# A nanobody against a bacterial single-stranded DNA-binding protein

The target is a single-stranded DNA-binding protein from Acidimicrobiaceae, one of a family that protects exposed DNA strands.

Target sequence: MRSNTTTTMTAAMAASRQSRGESVNQVTLIGRLISSPDLRETPSGKHVTTVRIAVQAGYHSGFFDVVLWGQAAEFATRYLTKGRLVYVAGRLNSRQWHATDASTRRTVEIVANRLQALSRKSAPAAPAA

Starting nanobody: QVQLQESGGGSVQAGGSLKLSCAASGRIEGAYIMGWFRQAPGQDREFVATILDTGKAHYADSVKGRFTISRDNAKNTGYLQMNSLKPEDTAVYYCAALPLTWDSDPSSIEYWGQGTQVTVSS

Backbone model:
Amino acid sequence: MRSNTTTTMTAAMAASRQSRGESVNQVTLIGRLISSPDLRETPSGKHVTTVRIAVQAGYHSGFFDVVLWGQAAEFATRYLTKGRLVYVAGRLNSRQWHATDASTRRTVEIVANRLQALSRKSAPAAPAA
Amino acid sequence: QVQLQESGGGSVQAGGSLKLSCAASGRIEGAYIMGWFRQAPGQDREFVATILDTGKAHYADSVKGRFTISRDNAKNTGYLQMNSLKPEDTAVYYCAALPLTWDSDPSSIEYWGQGTQVTVSS
Repeated sequence: MRSNTTTTMTAAMAASRQSRGESVNQVTLIGRLISSPDLRETPSGKHVTTVRIAVQAGYHSGFFDVVLWGQAAEFATRYLTKGRLVYVAGRLNSRQWHATDASTRRTVEIVANRLQALSRKSAPAAPAA
Repeated sequence: QVQLQESGGGSVQAGGSLKLSCAASGRIEGAYIMGWFRQAPGQDREFVATILDTGKAHYADSVKGRFTISRDNAKNTGYLQMNSLKPEDTAVYYCAALPLTWDSDPSSIEYWGQGTQVTVSS
């Protein structure tokens, strides 16, 4: 670290963007896309896509919706397709919505802050063949 | 630590062909894009071609139809077949590997080779 560490305006502003609460909301998953992303645009012009990933570990399996905004949505739509193995880091987001029967429902989704396509293992080089 | 090494550069007459290779040593975690860029004297480095691990390729308009990018994932090696070379293709050609990662904090880990000279004489 070669910068003056006592204070700069830029460093102070970056530090103020760190978490400030006592809560922790972090999730990391590895799973496969069950469908190809479909890019959508909100009425305000923002890009969004939601992808569902399958995460399986014996008796512990599930399907998780991952919401991707802006550049993340464009990245996913451009580079990811059904069946792709991905690493996802983000936070849980709890949303309420109203069903047609007037009941209040709650949905939990992941809002990603990191999305990484994982490679498939290459076919092993033929040994001496 | 990942190292990229280009090979196959050299001098050729206009209309000729060259094939560049880019060997990656070490491991890049996850999937990555392999790409080729070039820099002529006094100019900025410019995009030439990229190829995903799935084989999907994209080309700059100036080389489309003349250059073909390919990769061998088992050997961690990428290739650029350059046909119908023109004097304006003269440049140092750089191989790059870019992880297929999106992160909300802007940062990128990019791996670059040292470059190989391609000279096309008229």

Numbering runs sequentially along each chain, without an antibody scheme. The site on the target combines a helical surface (Q71, A72, F75, Y79), strand residues (R84 and A112 through A117) and an adjoining loop (L118, S119). All structures and binding outcomes here are computed predictions, not measurements.

Each trial is compared with the parent sequence, meaning the best design up to that point.

## The CDR loops along the target strand

Trial 1 combines T101->S and D103->M in CDR3. With these in place, the target is predicted to be engaged far worse than by the parent sequence. Binder T101 packs against target R114 and Q116, while binder D103 forms a salt bridge with R114. The variant has no reliable placement. Serine lacks a methyl group and methionine has no charge, so either loss could matter.

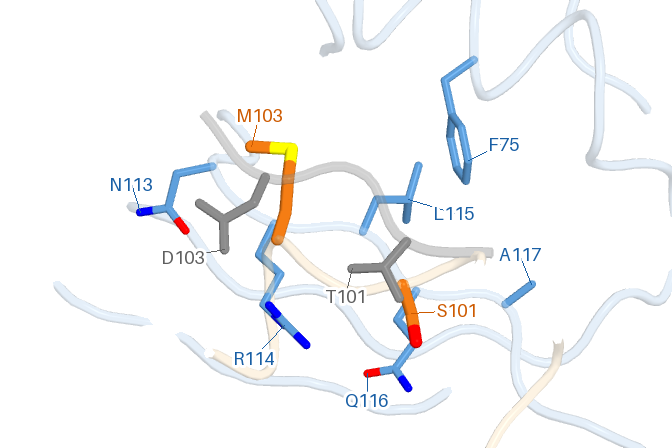
T101->S and D103->M overlaid on the parent pose near target R114 and Q116, with old side chains gray, new ones orange and target residues blue. Each close-up shows one of several predicted models, with close polar atoms joined by dashes; the text goes by what most predictions agree on, which may be fewer bonds.

Trial 2 pairs D53->Y in CDR2 with W102->F in CDR3. For this variant, predicted binding strength shrinks sharply. Binder D53 forms a salt bridge with target R84. Binder W102 spans helix and strand, touching target Q71, A72, F75, N113 and R114, and its backbone hydrogen-bonds to L115. No dependable complex emerges, perhaps because a charge pair and part of a broad ring disappear together.

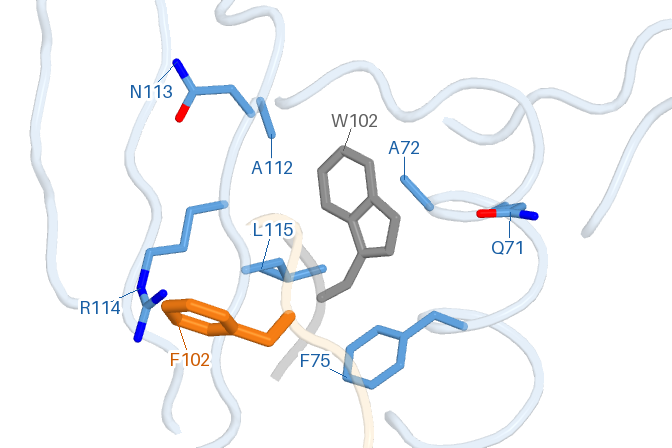
W102->F overlaid on the parent pose among target Q71, A72, F75, N113 and R114.

Trial 3 makes G30->R and A31->P in CDR1. In simulations of the complex, the variant is predicted to bind less favorably than the parent sequence. Binder G30 only grazes target Q116 through S119, whereas binder A31 rests on A117 and shares a backbone hydrogen bond with it. The new arrangement is uncertain. Proline stiffens the backbone and cannot donate a hydrogen bond, and arginine needs much more room than glycine.

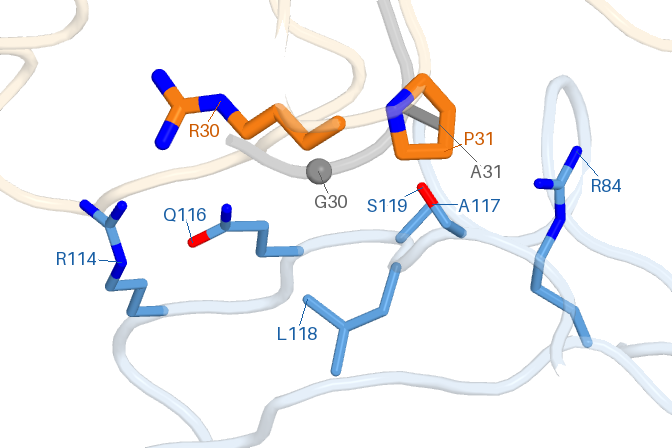
G30->R and A31->P near target Q116, A117, L118 and S119.

Trial 4 introduces G30->N and D103->G, which together greatly lower predicted affinity. Binder position 30 gains a side chain beside the target loop, while position 103 loses the one that pairs with target R114. Again the binding geometry is unresolved. The lost salt bridge is a plausible cause shared with trial 1, but neither trial isolates it.

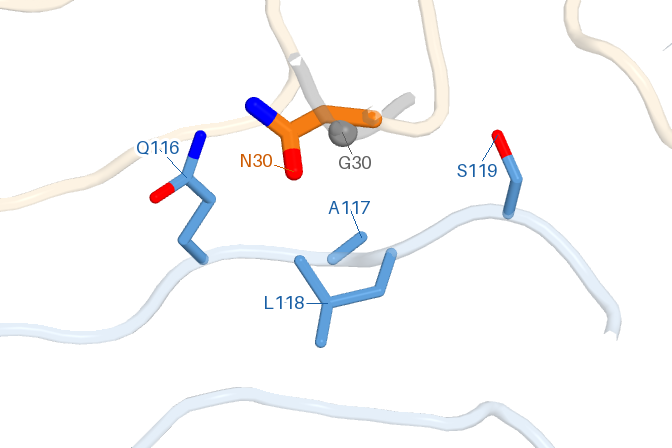
G30->N beside target Q116 through S119.

## CDR3 and its surroundings

Trial 5 tests T101->I. When introduced into this binder, it improves predicted binding. Threonine touches target R114 and Q116, while isoleucine keeps only Q116, so the gain does not come from reaching more residues. Isoleucine retains the branched shape suited to an extended backbone, and its extra nonpolar surface may fit better against the glutamine's carbon chain. The replacement enters the parent sequence.

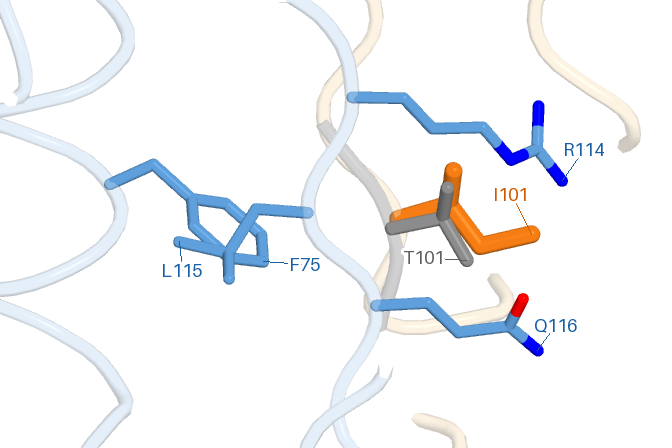
T101->I near target F75, R114, L115 and Q116.

Trial 6 tests S108->P in CDR3. With proline in place, the target is predicted to be engaged about as well as before. Neither side chain makes a lasting contact with the target, and the loop appears to tolerate the added rigidity. The parent sequence keeps its serine.

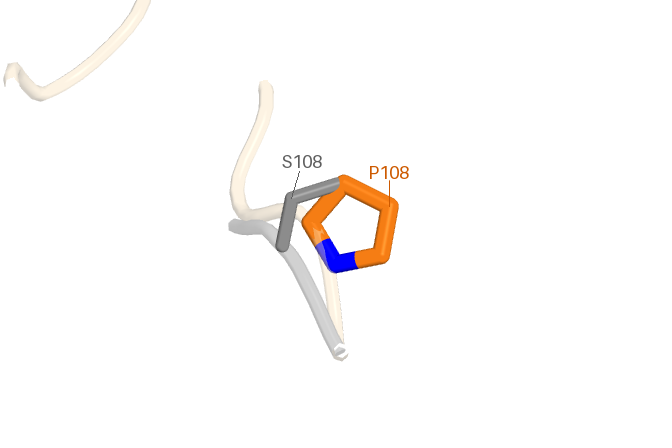
S108->P, with no target residue near enough to draw.

Trial 7 combines A31->R, D53->F, I101->T and W102->F. Expected binding strength falls steeply. In the parent sequence these binder positions meet target A117, R84, Q116 and the helix-strand junction, respectively, but the variant cannot be placed with confidence. It reverses the gain of trial 5 and disturbs three other contacts, so no single cause can be assigned.

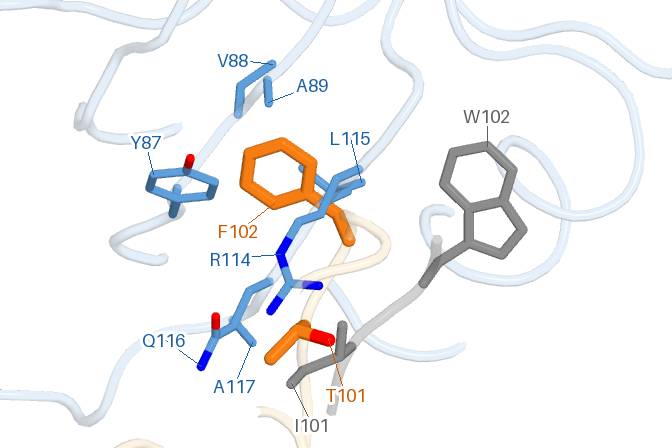
W102->F and I101->T overlaid on the parent pose, with target Y87 through A89 and R114 through A117.

Trial 8 makes L98->K, S104->A, P106->R and S107->P, all in CDR3. The variant is predicted to bind more favorably than the parent sequence. Binder A104 keeps the packing and backbone pairing with target N113, although serine's additional hydrogen bond is gone. Binder positions 98 and 107 stay out of steady contact, and the new R106 comes close to target R114, a normally unfavorable meeting of positive charges. These contacts do not explain the gain, which may reflect loop shape. All four replacements are carried forward.

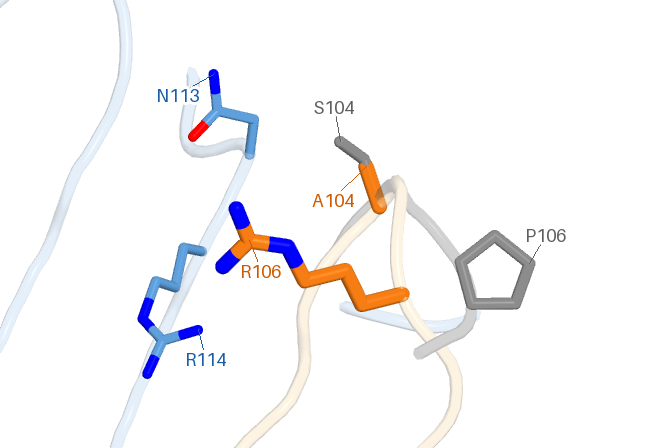
S104->A and P106->R near target N113 and R114.

## Contacts with the target helix

Trial 9 makes L100->I in CDR3, which leaves predicted affinity essentially unchanged. Both side chains lie against target F75, Y79 and A117, and both residues keep a backbone hydrogen bond with A117. This largely hydrophobic patch seems to accept either branching pattern. Leucine stays in the parent sequence.

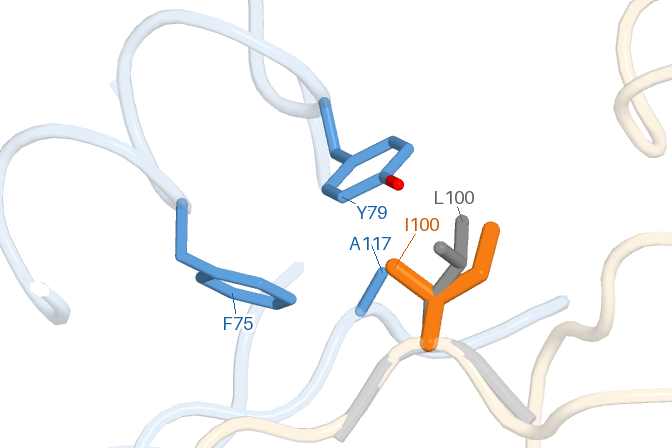
L100->I against target F75, Y79 and A117.

Trial 10 pairs I101->T with W102->Y. Introduced together, they impair predicted binding. Binder T101 still touches target Q116. Binder Y102 preserves most of tryptophan's contacts, including the backbone bond to target L115, but no longer packs on R114, and binder L100 loses target F75. The smaller ring may fill the junction less well, although undoing trial 5 could account for the decline by itself.

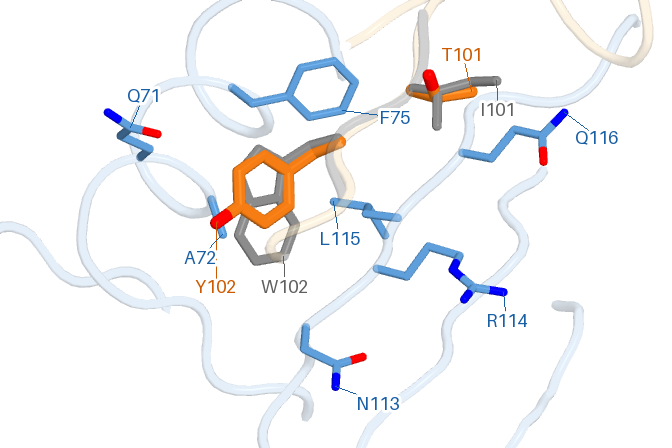
I101->T and W102->Y with target Q71, A72, F75 and N113 through Q116.

Trial 11 combines I33->L in CDR1 with S108->P. With both in place, the target is predicted to be engaged better than by the parent sequence. Binder I33 packs against target Y79, whereas leucine merely brushes it, and position 108 remains out of steady contact. The contacts offer no clear explanation. The neutral result of trial 6 hints that leucine contributes, but the surrounding loop has changed since then. Both replacements join the parent sequence.

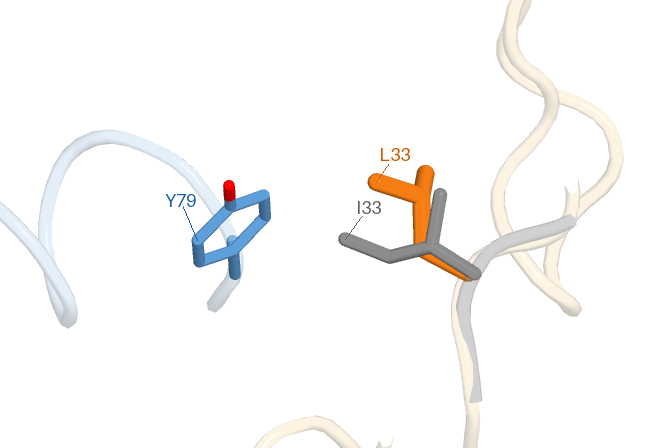
I33->L beside target Y79.

Trial 12 makes A31->L and L100->M. For this variant, computed binding strength drops substantially. Binder L31 reaches target L118 and S119 as well as A117, but the backbone hydrogen bond that alanine makes is lost. Binder M100 keeps its contacts with target Y79 and A117 yet gives up F75. Bulk at position 31 may push the backbones apart, and flexible methionine may fit the aromatic patch poorly. Touching more residues does not ensure a better interface.

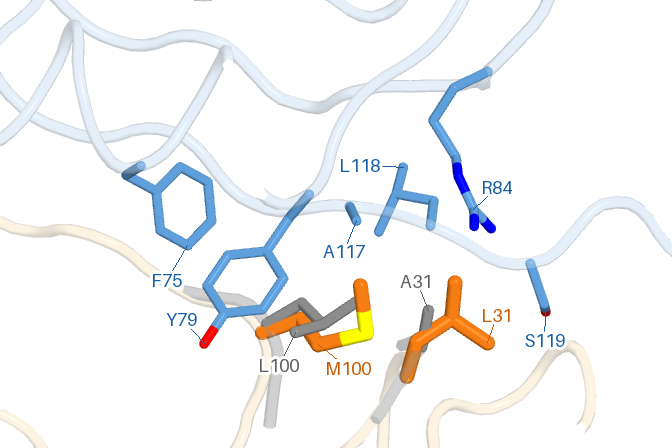
A31->L and L100->M near target F75, Y79 and A117 through S119.

## Charged positions and the helix-strand junction

Trial 13 pairs D103->H with A104->L. In the simulated complex, the variant is expected to bind less favorably than the parent sequence. Binder H103 still lies against target R114 but forms no salt bridge, while binder L104 retains alanine's contacts with target N113. Binder R106 is no longer close to R114, yet any relief from repulsion is evidently insufficient. The missing negative charge is the likelier explanation, though leucine's bulk may contribute.

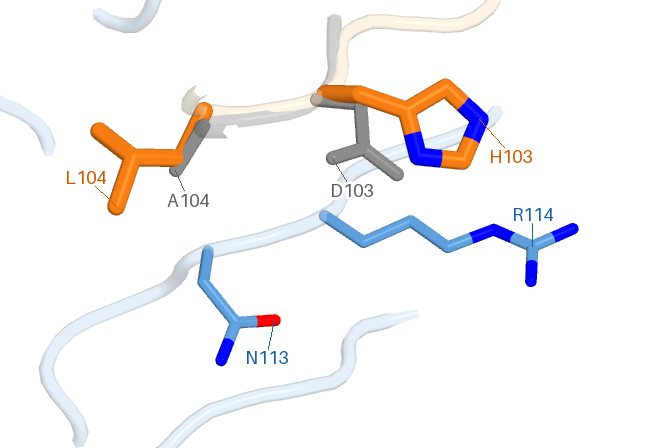
D103->H and A104->L beside target N113 and R114.

Trial 14 makes K56->S in CDR2, which keeps expected affinity about the same. Neither residue touches the target consistently, so this positive charge appears to matter little. The parent sequence retains lysine.

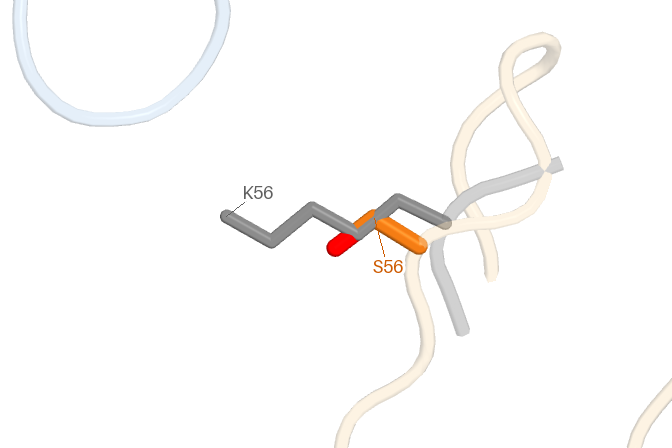
K56->S, with no target residue within drawing range.

Trial 15 tests W102->K. On its own, this replacement severely impairs predicted binding. The tryptophan's extensive packing between target F75 and the strand gives way to a complex with no trustworthy orientation. Lysine cannot supply a flat aromatic surface, and it would bring a positive charge near target R114. This trial isolates the importance of position 102, and agrees with the declines in variants carrying phenylalanine or tyrosine there.

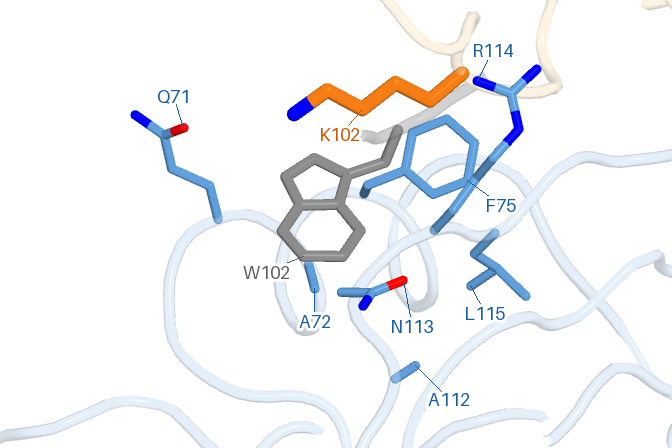
W102->K overlaid on the parent pose among target Q71, A72, F75, N113 and R114.

Trial 16 tests E29->R in CDR1. With arginine in place, the target is predicted to be engaged about as well as by the parent sequence. The backbone of binder E29 hydrogen-bonds to target Q116, whereas arginine makes only glancing contact. Neither that bond nor the sign of the charge seems decisive, and glutamate is kept.

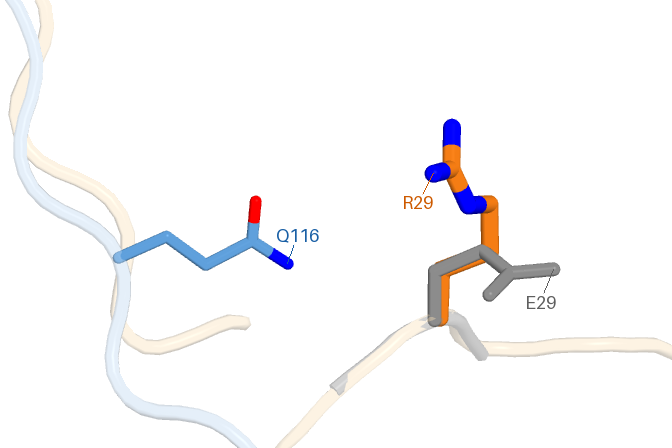
E29->R beside target Q116.

## The resulting interface

The best design overall comes from trial 11 and carries I33->L, L98->K, T101->I, S104->A, P106->R, S107->P and S108->P. It is predicted to bind far better than the starting nanobody, although its modelled interface is only moderately certain.

Final sequence: QVQLQESGGGSVQAGGSLKLSCAASGRIEGAYLMGWFRQAPGQDREFVATILDTGKAHYADSVKGRFTISRDNAKNTGYLQMNSLKPEDTAVYYCAAKPLIWDADRPPIEYWGQGTQVTVSS

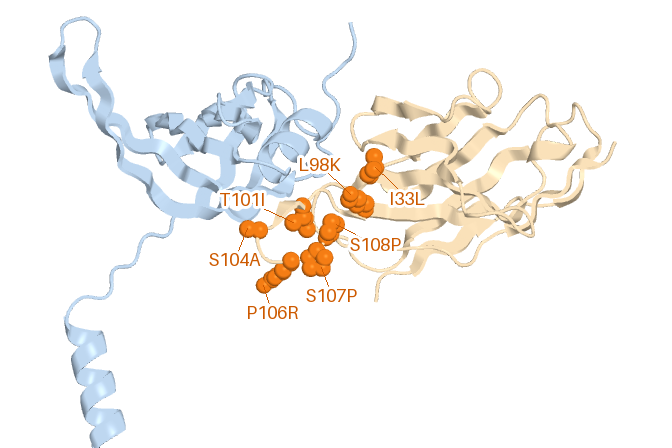
The whole final complex, with the target pale blue, the binder pale orange and side chains that differ from the start as orange spheres.

The predictions favor a binder that pairs its backbone with the target strand, through binder positions 31 and 100 at A117, 102 at L115 and 104 at N113. Along this run they favor leucine or isoleucine at 100 against target F75 and Y79, isoleucine at 101 against Q116, and above all tryptophan at 102 between helix and strand. Binder L52 adds packing on Y79 but is untested.

They also favor aspartates at binder positions 53 and 103, facing target R84 and R114, and small residues at 30, 31 and 104, although that evidence comes only from combined replacements. Binder positions 29 and 56 appear tolerant. The changes to avoid are those that shrink or charge the side chain at 102, remove either salt bridge, or crowd the backbone pairing at target A117.